Editing a minibinder against CbiX

A tryptophan on a helix near the start of the target chain is the landmark of this site. Near it lie a loop bearing histidine, serine and glutamate, a pair of helical arginines, and a patch of aliphatic side chains. The target is the cobalamin biosynthesis protein CbiX from unclassified Betaproteobacteria, possibly one domain of it, and the binder is a helical minibinder of 69 residues.

Target sequence: MKEAIVLFAHGSREPGWARPFERIADALSKKLPKVQVRVAYLERMRPTLREAIDALAADGVGAIRVVPLFLGPGGHVKEDLPGLLHEHPGVNITIEPAIGEQGAVVEAIAAAIAADR

Starting binder sequence: MSLAEAKREIARRFGPPFFELVMRIIGRFRDERERERLIRIAREAPSPDQALLFLVLELIEDREERRRQ

Structure prediction before any mutation:
């Protein structure tokens, strides 16, 4: 079964906003070379979550993990999920906890802020 | 918009504790042009927590680049 991960982020019109998210996607692709990795955006940037899922489904992906790149809970994805499931009944779409809910991520953020210059 | 106006808008949107944290993180970047870019990005961020996430990810990468030099 083809598998994919969609990193789901907020968008911004400001140039360069995508850089850190694309770096995460690149690192993840190297760790999981058999998994397709995409970045999708809630607003202002393309692709949207729906567009990314549509494209993956059209490419024959059968399982998609959506990972919200948020510090808070990923409530936005929960609102969209029912429609995405109805449009792609043969695709197993799951929503993971937002990265800010992971203790390892919280620790990495704290370590980065606490570090001396 | 001037840099001073951008900072004032960030302060208004974020409130004092978040504004101080955000500006402290930005201050760790040595390149003046990069600090100005980060201020504009913070002003245009969809929310204070998303600005913080972006800035921390950039700070981590900046530190990684320094170690490789």
């Amino acid at each position: 079964m083809k598998e994919a991960i969609v990193l789901f982020a907020h968008g911004s019109r400001e140039p360069g906003w995508a850089r850190p998210f694309e770096r995460i996607a690149d690192a993840l692709s190297k760790k999981l070379p058999k998994v397709q990795v995409r970045v999708a955006y809630l607003e202002r940037m393309r692709p949207t979550l729906r567009e990314a899922i549509d494209a993956l489904a059209a490419d024959g992906v059968g399982a998609i993990r959506v990972v919200p790149l948020f510090l808070g809970p990923g409530g936005h994805v929960k609102e969209d999920l029912p429609g995405l499931l109805h449009e792609h009944p043969g695709v197993n779409i799951t929503i993971e906890p937002a990265i800010g809910e992971q203790g390892a991520v919280v620790e990495a953020i704290a370590a980065a802020i606490a570090a001396d210059r | 918009m001037s840099l001073a106006e951008a900072k004032r808008e960030i302060a208004r949107r974020f409130g004092p504790p978040f504004f101080e944290l955000v500006m402290r993180i930005i201050g760790r970047f040595r390149d003046e042009r990069e600090r100005e870019r980060l201020i504009r990005i913070a002003r245009e961020a969809p929310s204070p927590d998303q600005a913080l996430l972006f800035l921390v990810l950039e700070l981590i990468e900046d530190r990684e680049e320094r170690r490789r030099q």

Every structure and every verdict on binding here comes from computation, and none is measured.

Step 1 is Arg28Gln in binder helix 2, where the arginine hydrogen-bonds to the backbone of target Ala112, Ile113 and Ala115. Relative to the starting design, predicted binding deteriorates. Gln28 rests against target Arg117 and makes none of those bonds. Arginine's reach and hydrogen-bond donors probably suit the exposed carbonyls at the end of this target helix. Arg28 stays.

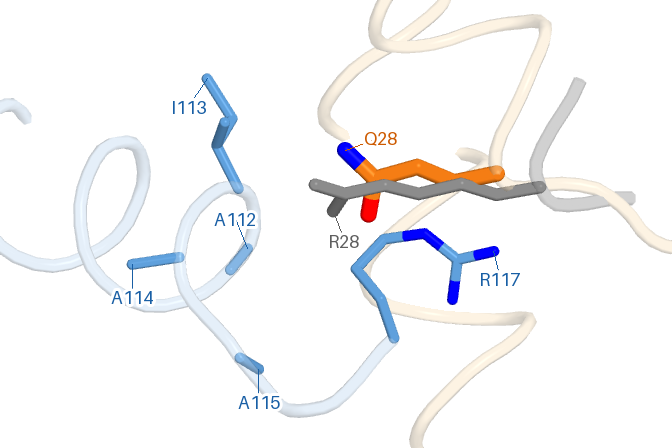
Arg28Gln near target Ala112, Ile113, Ala115 and Arg117, with the old side chain gray, the new one orange and target residues blue. In every panel, a dashed line is a polar contact in that particular model; a bond that most other predictions lack is treated as absent in the text.

Step 2 combines Arg40Tyr in helix 3 with Glu58Ala in helix 4. Binder Arg40 only grazes target Glu14, while Glu58 forms salt bridges with target Arg19 and Arg23. When the pair is modeled, the complex is strongly destabilized. No reliable bound arrangement emerges. Losing the salt bridges is the likelier cause, but the edits are not tested separately. Both are dropped.

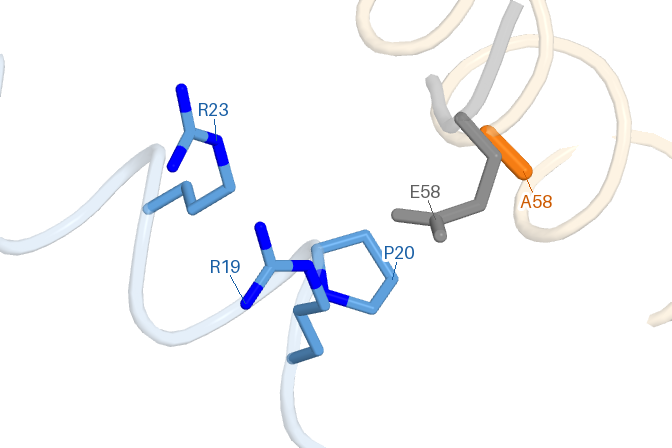
Glu58Ala with target Arg19, Pro20 and Arg23.

Step 3 is Phe54His in helix 4, where the phenylalanine lies against target Trp17 and Pro20. Predicted binding by this variant surpasses that of the starting design. His54 keeps both partners, although binder Gln50 loses contact with target Trp17 and binder Leu57 loses its backbone hydrogen bond to target Arg23. A smaller, more polar ring may sit more comfortably beside the tryptophan. His54 is carried forward.

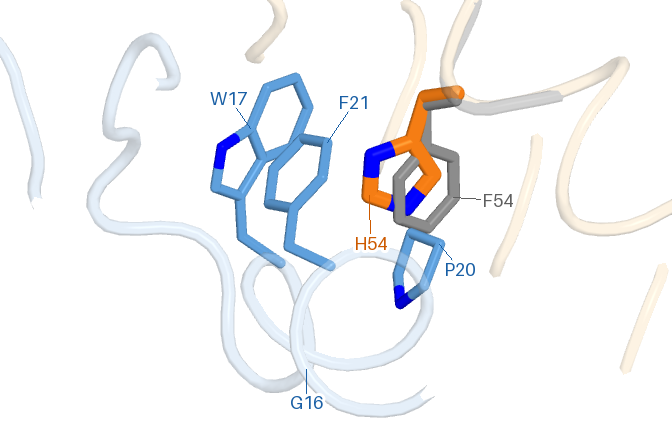
Phe54His with target Gly16, Trp17, Pro20 and Phe21.

Step 4 reverses two binder charges with Arg37Glu and Glu61Lys. Arg37, in helix 3, sits near the like charge of target Arg19, and Glu61, in helix 4, forms a salt bridge with target Arg23. The computed outcome for engagement of the target is a loss. Glu37 gains a salt bridge to Arg19, while Lys61 still touches Arg23 but no longer pairs with it. The cost at position 61 may outweigh any benefit at 37, though neither edit is isolated. Neither is kept.

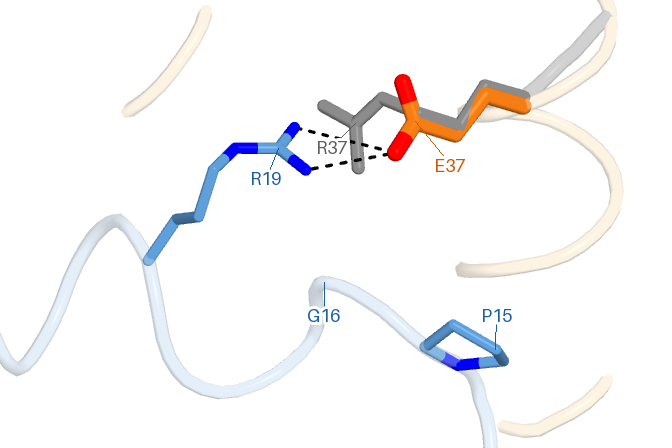
Arg37Glu with target Pro15, Gly16 and Arg19.

Step 5 is Leu53Ser in helix 4, at a leucine that leans on target Leu71. The prediction flags a possible large loss of affinity. The variant cannot be placed on the target with confidence. A short, polar serine presumably leaves this hydrophobic surface poorly covered, and Leu53 stays.

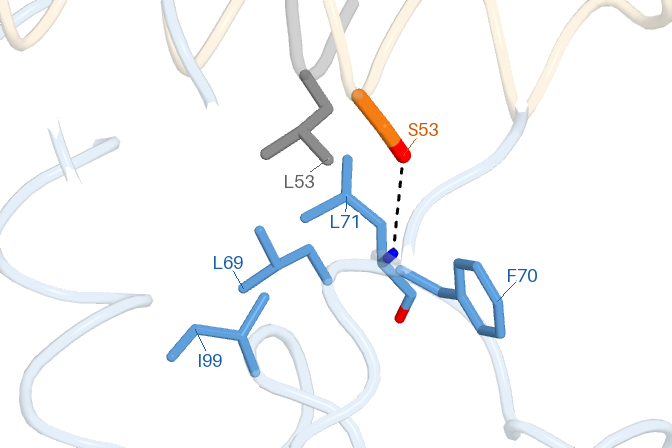
Leu53Ser with target Leu69, Phe70, Leu71 and Ile99.

Step 6 is Gln50Tyr, early in helix 4, where the glutamine touches target His10. Against the best design so far, predicted binding deteriorates sharply. There is no dependable complex to inspect, so crowding by the rigid aromatic ring is only a guess at the cause. Gln50 stays.

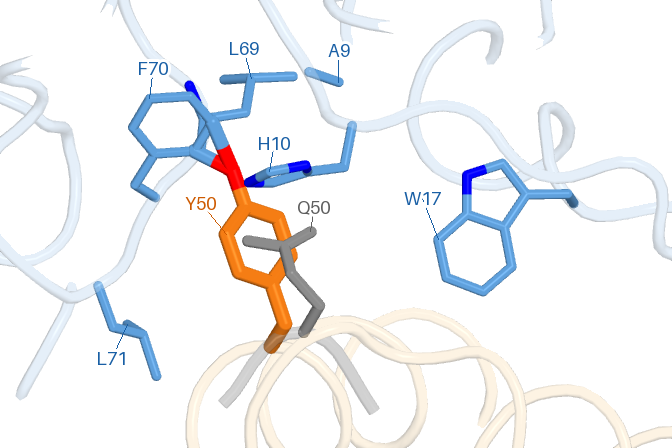
Gln50Tyr with target His10, Trp17, Leu69, Phe70 and Leu71.

Step 7 is Glu34Tyr in helix 3, replacing a salt-bridge partner of target Arg19. When this edit is modeled, the complex is greatly destabilized. Tyr34 finds no lasting contact with the target, and elsewhere binder Arg28 comes near the like charge of target Arg117. As in step 2, the result suggests that the target's helical arginines need acidic partners. Glu34 stays.

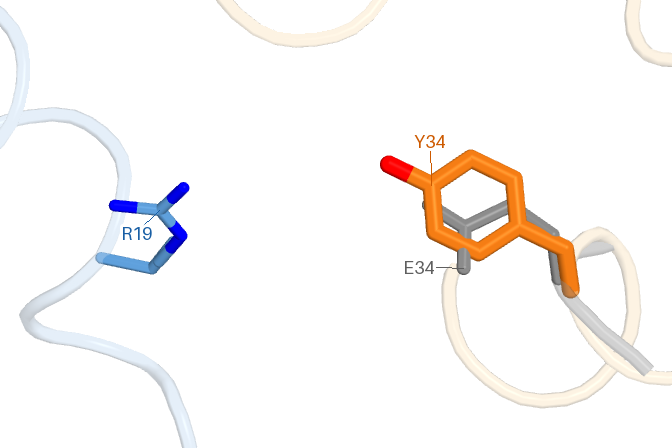
Glu34Tyr with target Arg19.

Step 8 is Leu53Ile, an exchange of isomers at the binder residue that meets target Leu71. Predicted binding by this variant falls far behind that of the best design so far. No trustworthy pose is found. Taken with the serine result, this suggests that the position needs leucine's shape as well as its hydrophobicity, since isoleucine branches closer to the backbone and fills space differently. The edit is dropped.

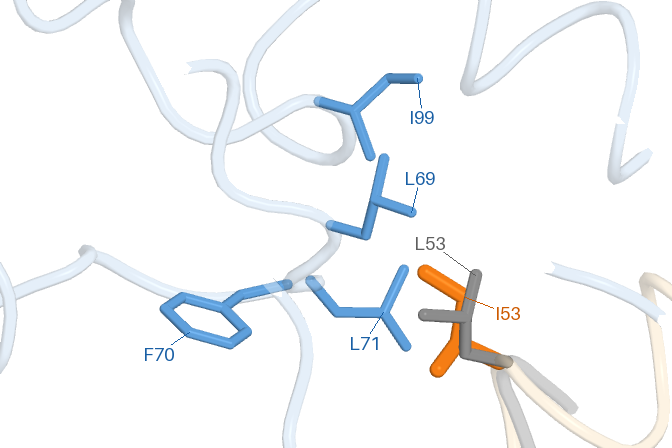
Leu53Ile with target Leu69, Phe70, Leu71 and Ile99.

Step 9 is Ile41Asn in helix 3, where the isoleucine lies across target Glu14 and Trp17. The modeled outcome for engagement of the target is a large loss. Asn41 still reaches Trp17 but lets go of Glu14, while binder His54 picks up target Phe21. A polar amide is probably a poor substitute for a hydrocarbon surface beside the indole ring. Ile41 stays.

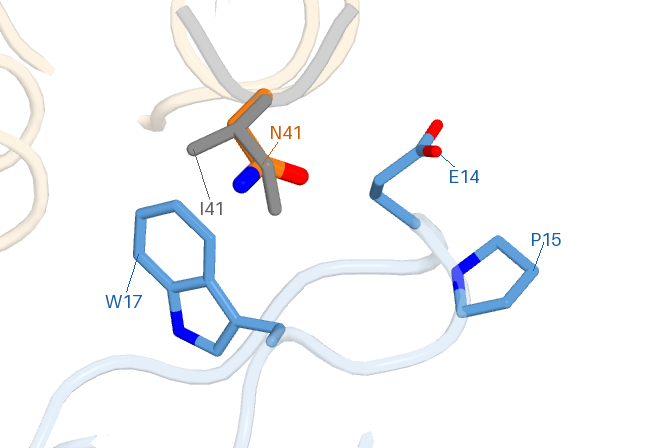
Ile41Asn with target Glu14, Pro15 and Trp17.

Step 10 is Glu44Ser at the end of helix 3. The binder glutamate hydrogen-bonds through its backbone to target Ser12 and lies against target Glu14, which shares its charge. The prediction flags a possible affinity gain. Ser44 hydrogen-bonds to Ser12 and still touches Glu14. Elsewhere, binder His54 meets target Phe21, and binder Leu57 regains its backbone bond to target Arg23. Relief of charge repulsion is the likely reason. Ser44 joins His54 in the best design so far.

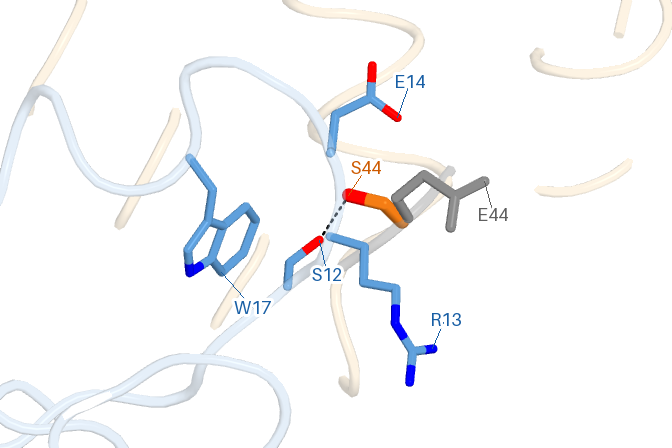
Glu44Ser with target Ser12, Arg13, Glu14 and Trp17.

Step 11 is His54Trp. In the current design, the histidine hydrogen-bonds to the backbone of target Trp17 and nestles against Trp17, Pro20 and Phe21. Relative to that design, computed binding deteriorates severely. Trp54 makes the same set of contacts, so these do not explain the result, though the larger ring may be harder to accommodate. His54 stays.

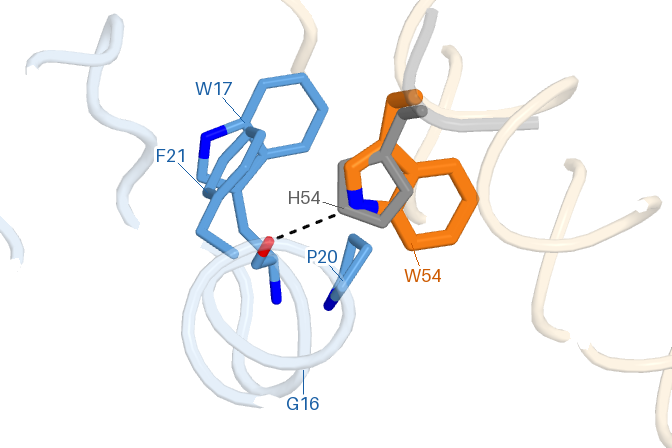
His54Trp with target Gly16, Trp17, Pro20 and Phe21.

Step 12 combines Ser44Gly with Arg63Gln. Binder Ser44 bonds to target Ser12 and touches Glu14, while Arg63, late in helix 4, only brushes target Ala112 and Ala115. When the pair is modeled, the complex is stabilized. Gly44 holds Ser12 through its backbone, and Gln63 settles against Ala112 and hydrogen-bonds to its backbone. Binder Gln50 regains target Trp17, while binder Arg28 and His54 lose packing against target Ile113 and Phe21, respectively. The new bond, an easier fit against the target loop, or both could be responsible. Both edits are carried forward.

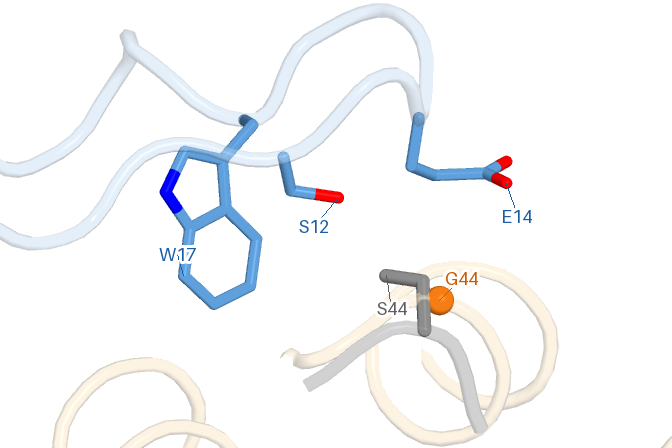
Ser44Gly with target Ser12, Glu14 and Trp17.

Step 13 is Asp49Ser at the start of helix 4, where the aspartate makes only glancing contact with target Leu71. Predicted binding by the variant resembles that of the best design so far. Ser49 is just as loosely engaged, which suggests that neither side chain contributes much. Asp49 stays.

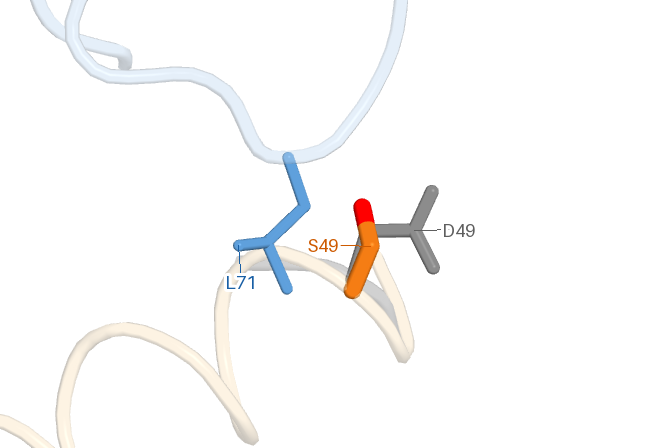
Asp49Ser with target Leu71.

Step 14 is Pro46Trp in the loop between helices 3 and 4, where the proline sits against target His10 and Trp17. The predicted outcome for engagement is a loss. Trp46 merely skims target His10 and Glu43 and gives up Trp17, although binder His54 gains target Phe21. The compact proline probably fits a space that the indole cannot use, and it may also steady the loop. Pro46 stays.

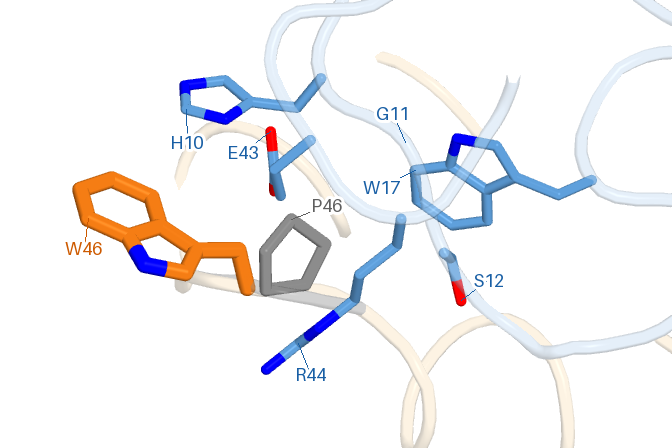
Pro46Trp with target His10, Trp17, Glu43 and Arg44.

Step 15 makes His54Trp in the design that now carries Gly44 and Gln63, where the histidine touches target Trp17 and Pro20. The prediction flags a possible affinity loss. Trp54 adds contact with target Phe21 and a hydrogen bond to the Trp17 backbone, but binder Ile41 loses target Glu14 and binder Gln50 loses target Trp17. The bulkier ring may gain its contacts at the expense of the surrounding fit. The edit is dropped.

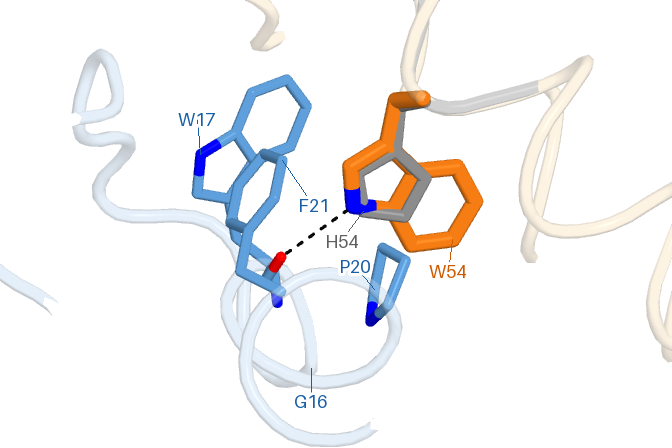
His54Trp beside target Trp17, Pro20 and Phe21.

Step 16 is Leu3Val in helix 1, at a residue with no persistent contact with the target. Relative to the best design so far, predicted binding is essentially unchanged. Val3 also stays clear of the target, as seems natural for a position away from the interface. Leu3 is retained.

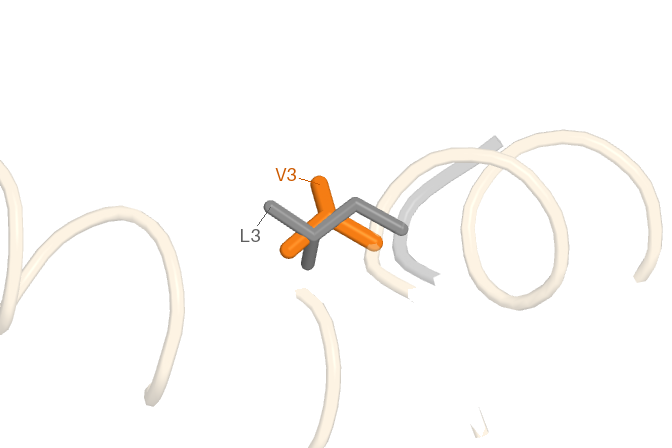
Leu3Val, with no target residue near enough to be drawn.

Step 17 pairs His54Trp with Asp62Tyr, both in helix 4. His54 rests on target Trp17 and Pro20, and Asp62 has no regular partner on the target. When these edits are modeled, the complex is destabilized. Trp54 again adds target Phe21 and the bond to the Trp17 backbone, Tyr62 remains unengaged, and binder Ile60 loses target Ala108. The resemblance to step 15 suggests that the tryptophan is enough to account for the loss. Neither edit is kept.

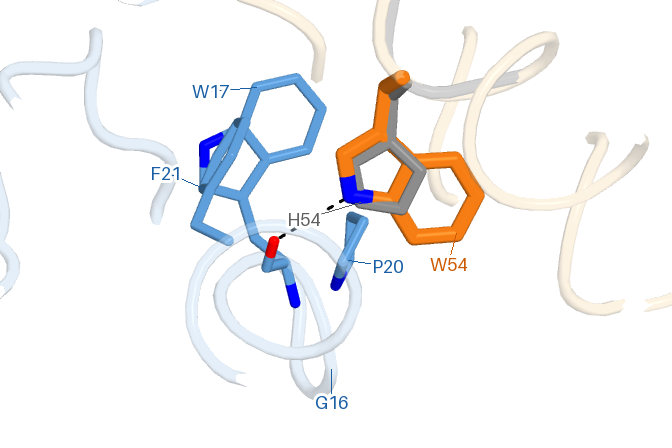
His54Trp among target Gly16, Trp17, Pro20 and Phe21.

Step 18 is Ala51Gly in helix 4, where the alanine makes no sustained contact with the target. Computed binding by the variant is about level with that of the best design so far. Gly51 comes just within reach of target Trp17, and the missing methyl group appears to matter little to the interface. Ala51 stays.

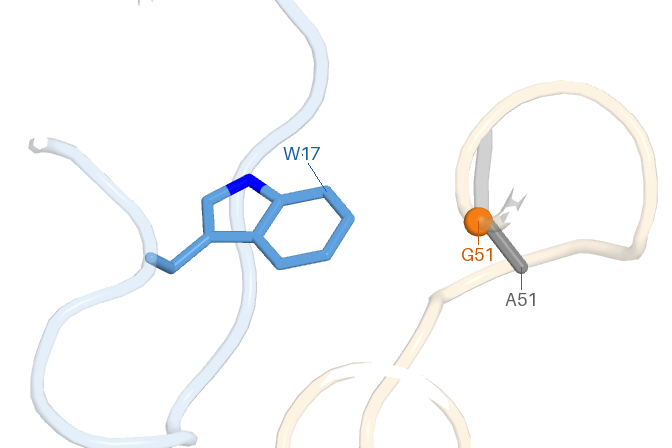
Ala51Gly with target Trp17.

Step 19 combines Gly44Ser with His54Trp. Binder Gly44 bonds through its backbone to target Ser12, and His54 lies against target Trp17 and Pro20. The predicted outcome for engagement is a large loss. Ser44 bonds to Ser12 and touches target Glu14, and Trp54 makes the same contacts as in its earlier appearances. Binder Leu53 gains target Phe70, but binder Arg43 loses its salt bridge to Glu14, and binder Gln50 and Ile60 lose target Trp17 and Ala108, respectively. The drop exceeds that for His54Trp alone in step 15, which suggests that glycine suits position 44 better than serine does, at least alongside Trp54. Both edits are dropped.

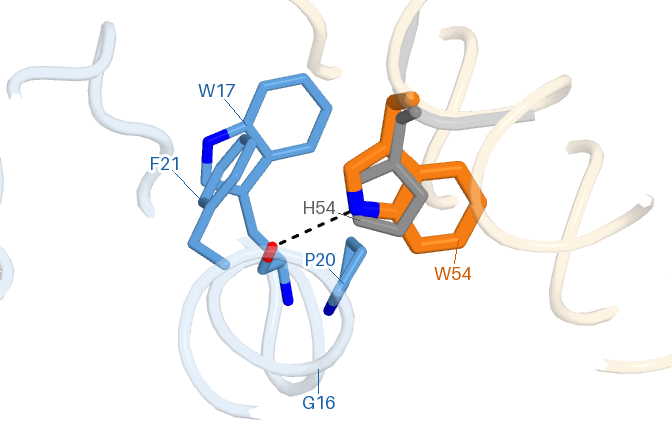
His54Trp near target Gly16, Trp17, Pro20 and Phe21.

The best design overall is the one from step 12, which differs from the start by Glu44Gly, Phe54His and Arg63Gln. Its predicted binding is far better than that of the starting design, and its interface is modeled with confidence.

Final binder sequence: MSLAEAKREIARRFGPPFFELVMRIIGRFRDERERERLIRIARGAPSPDQALLHLVLELIEDQEERRRQ

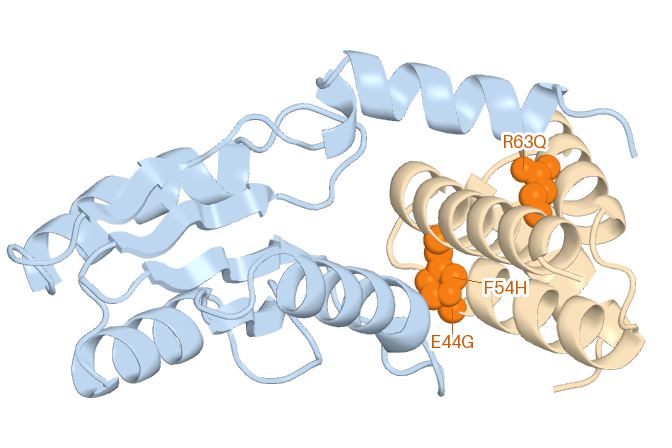
The whole final complex, with the target pale blue, the binder pale orange and the side chains that differ from the start as orange spheres.

The predictions favor a binder that surrounds target Trp17 and nearby His10 with side chains of moderate size: a hydrophobic isoleucine at binder position 41, proline at 46, glutamine at 50 and histidine at 54. Histidine does better there than either phenylalanine or tryptophan. Against target Leu69 and Leu71, they favor leucine at 53, where even isoleucine fares badly. Binder Val56, Leu57 and Ile60 extend this hydrophobic face in the model, though no step tests them.

Around that core, the predictions favor glutamates facing target Arg19 and Arg23. The evidence is direct for binder position 34 and comes only from paired edits for 58 and 61. They also favor arginine at 28 to bond to the backbone around target Ala112, and a small, uncharged residue at 44 that keeps the bond to target Ser12. Glutamine at 63 fits as well, though its own share of the gain is unknown.

The things to avoid are an acid at 44 beside target Glu14, removal of the acids that meet the target's arginines, small polar residues at 41 or 53, and bulky rings such as tyrosine at 50 or tryptophan at 46 or 54, even where they add contacts. The modest edits tried at binder positions 3, 49 and 51 leave predicted binding about where it was.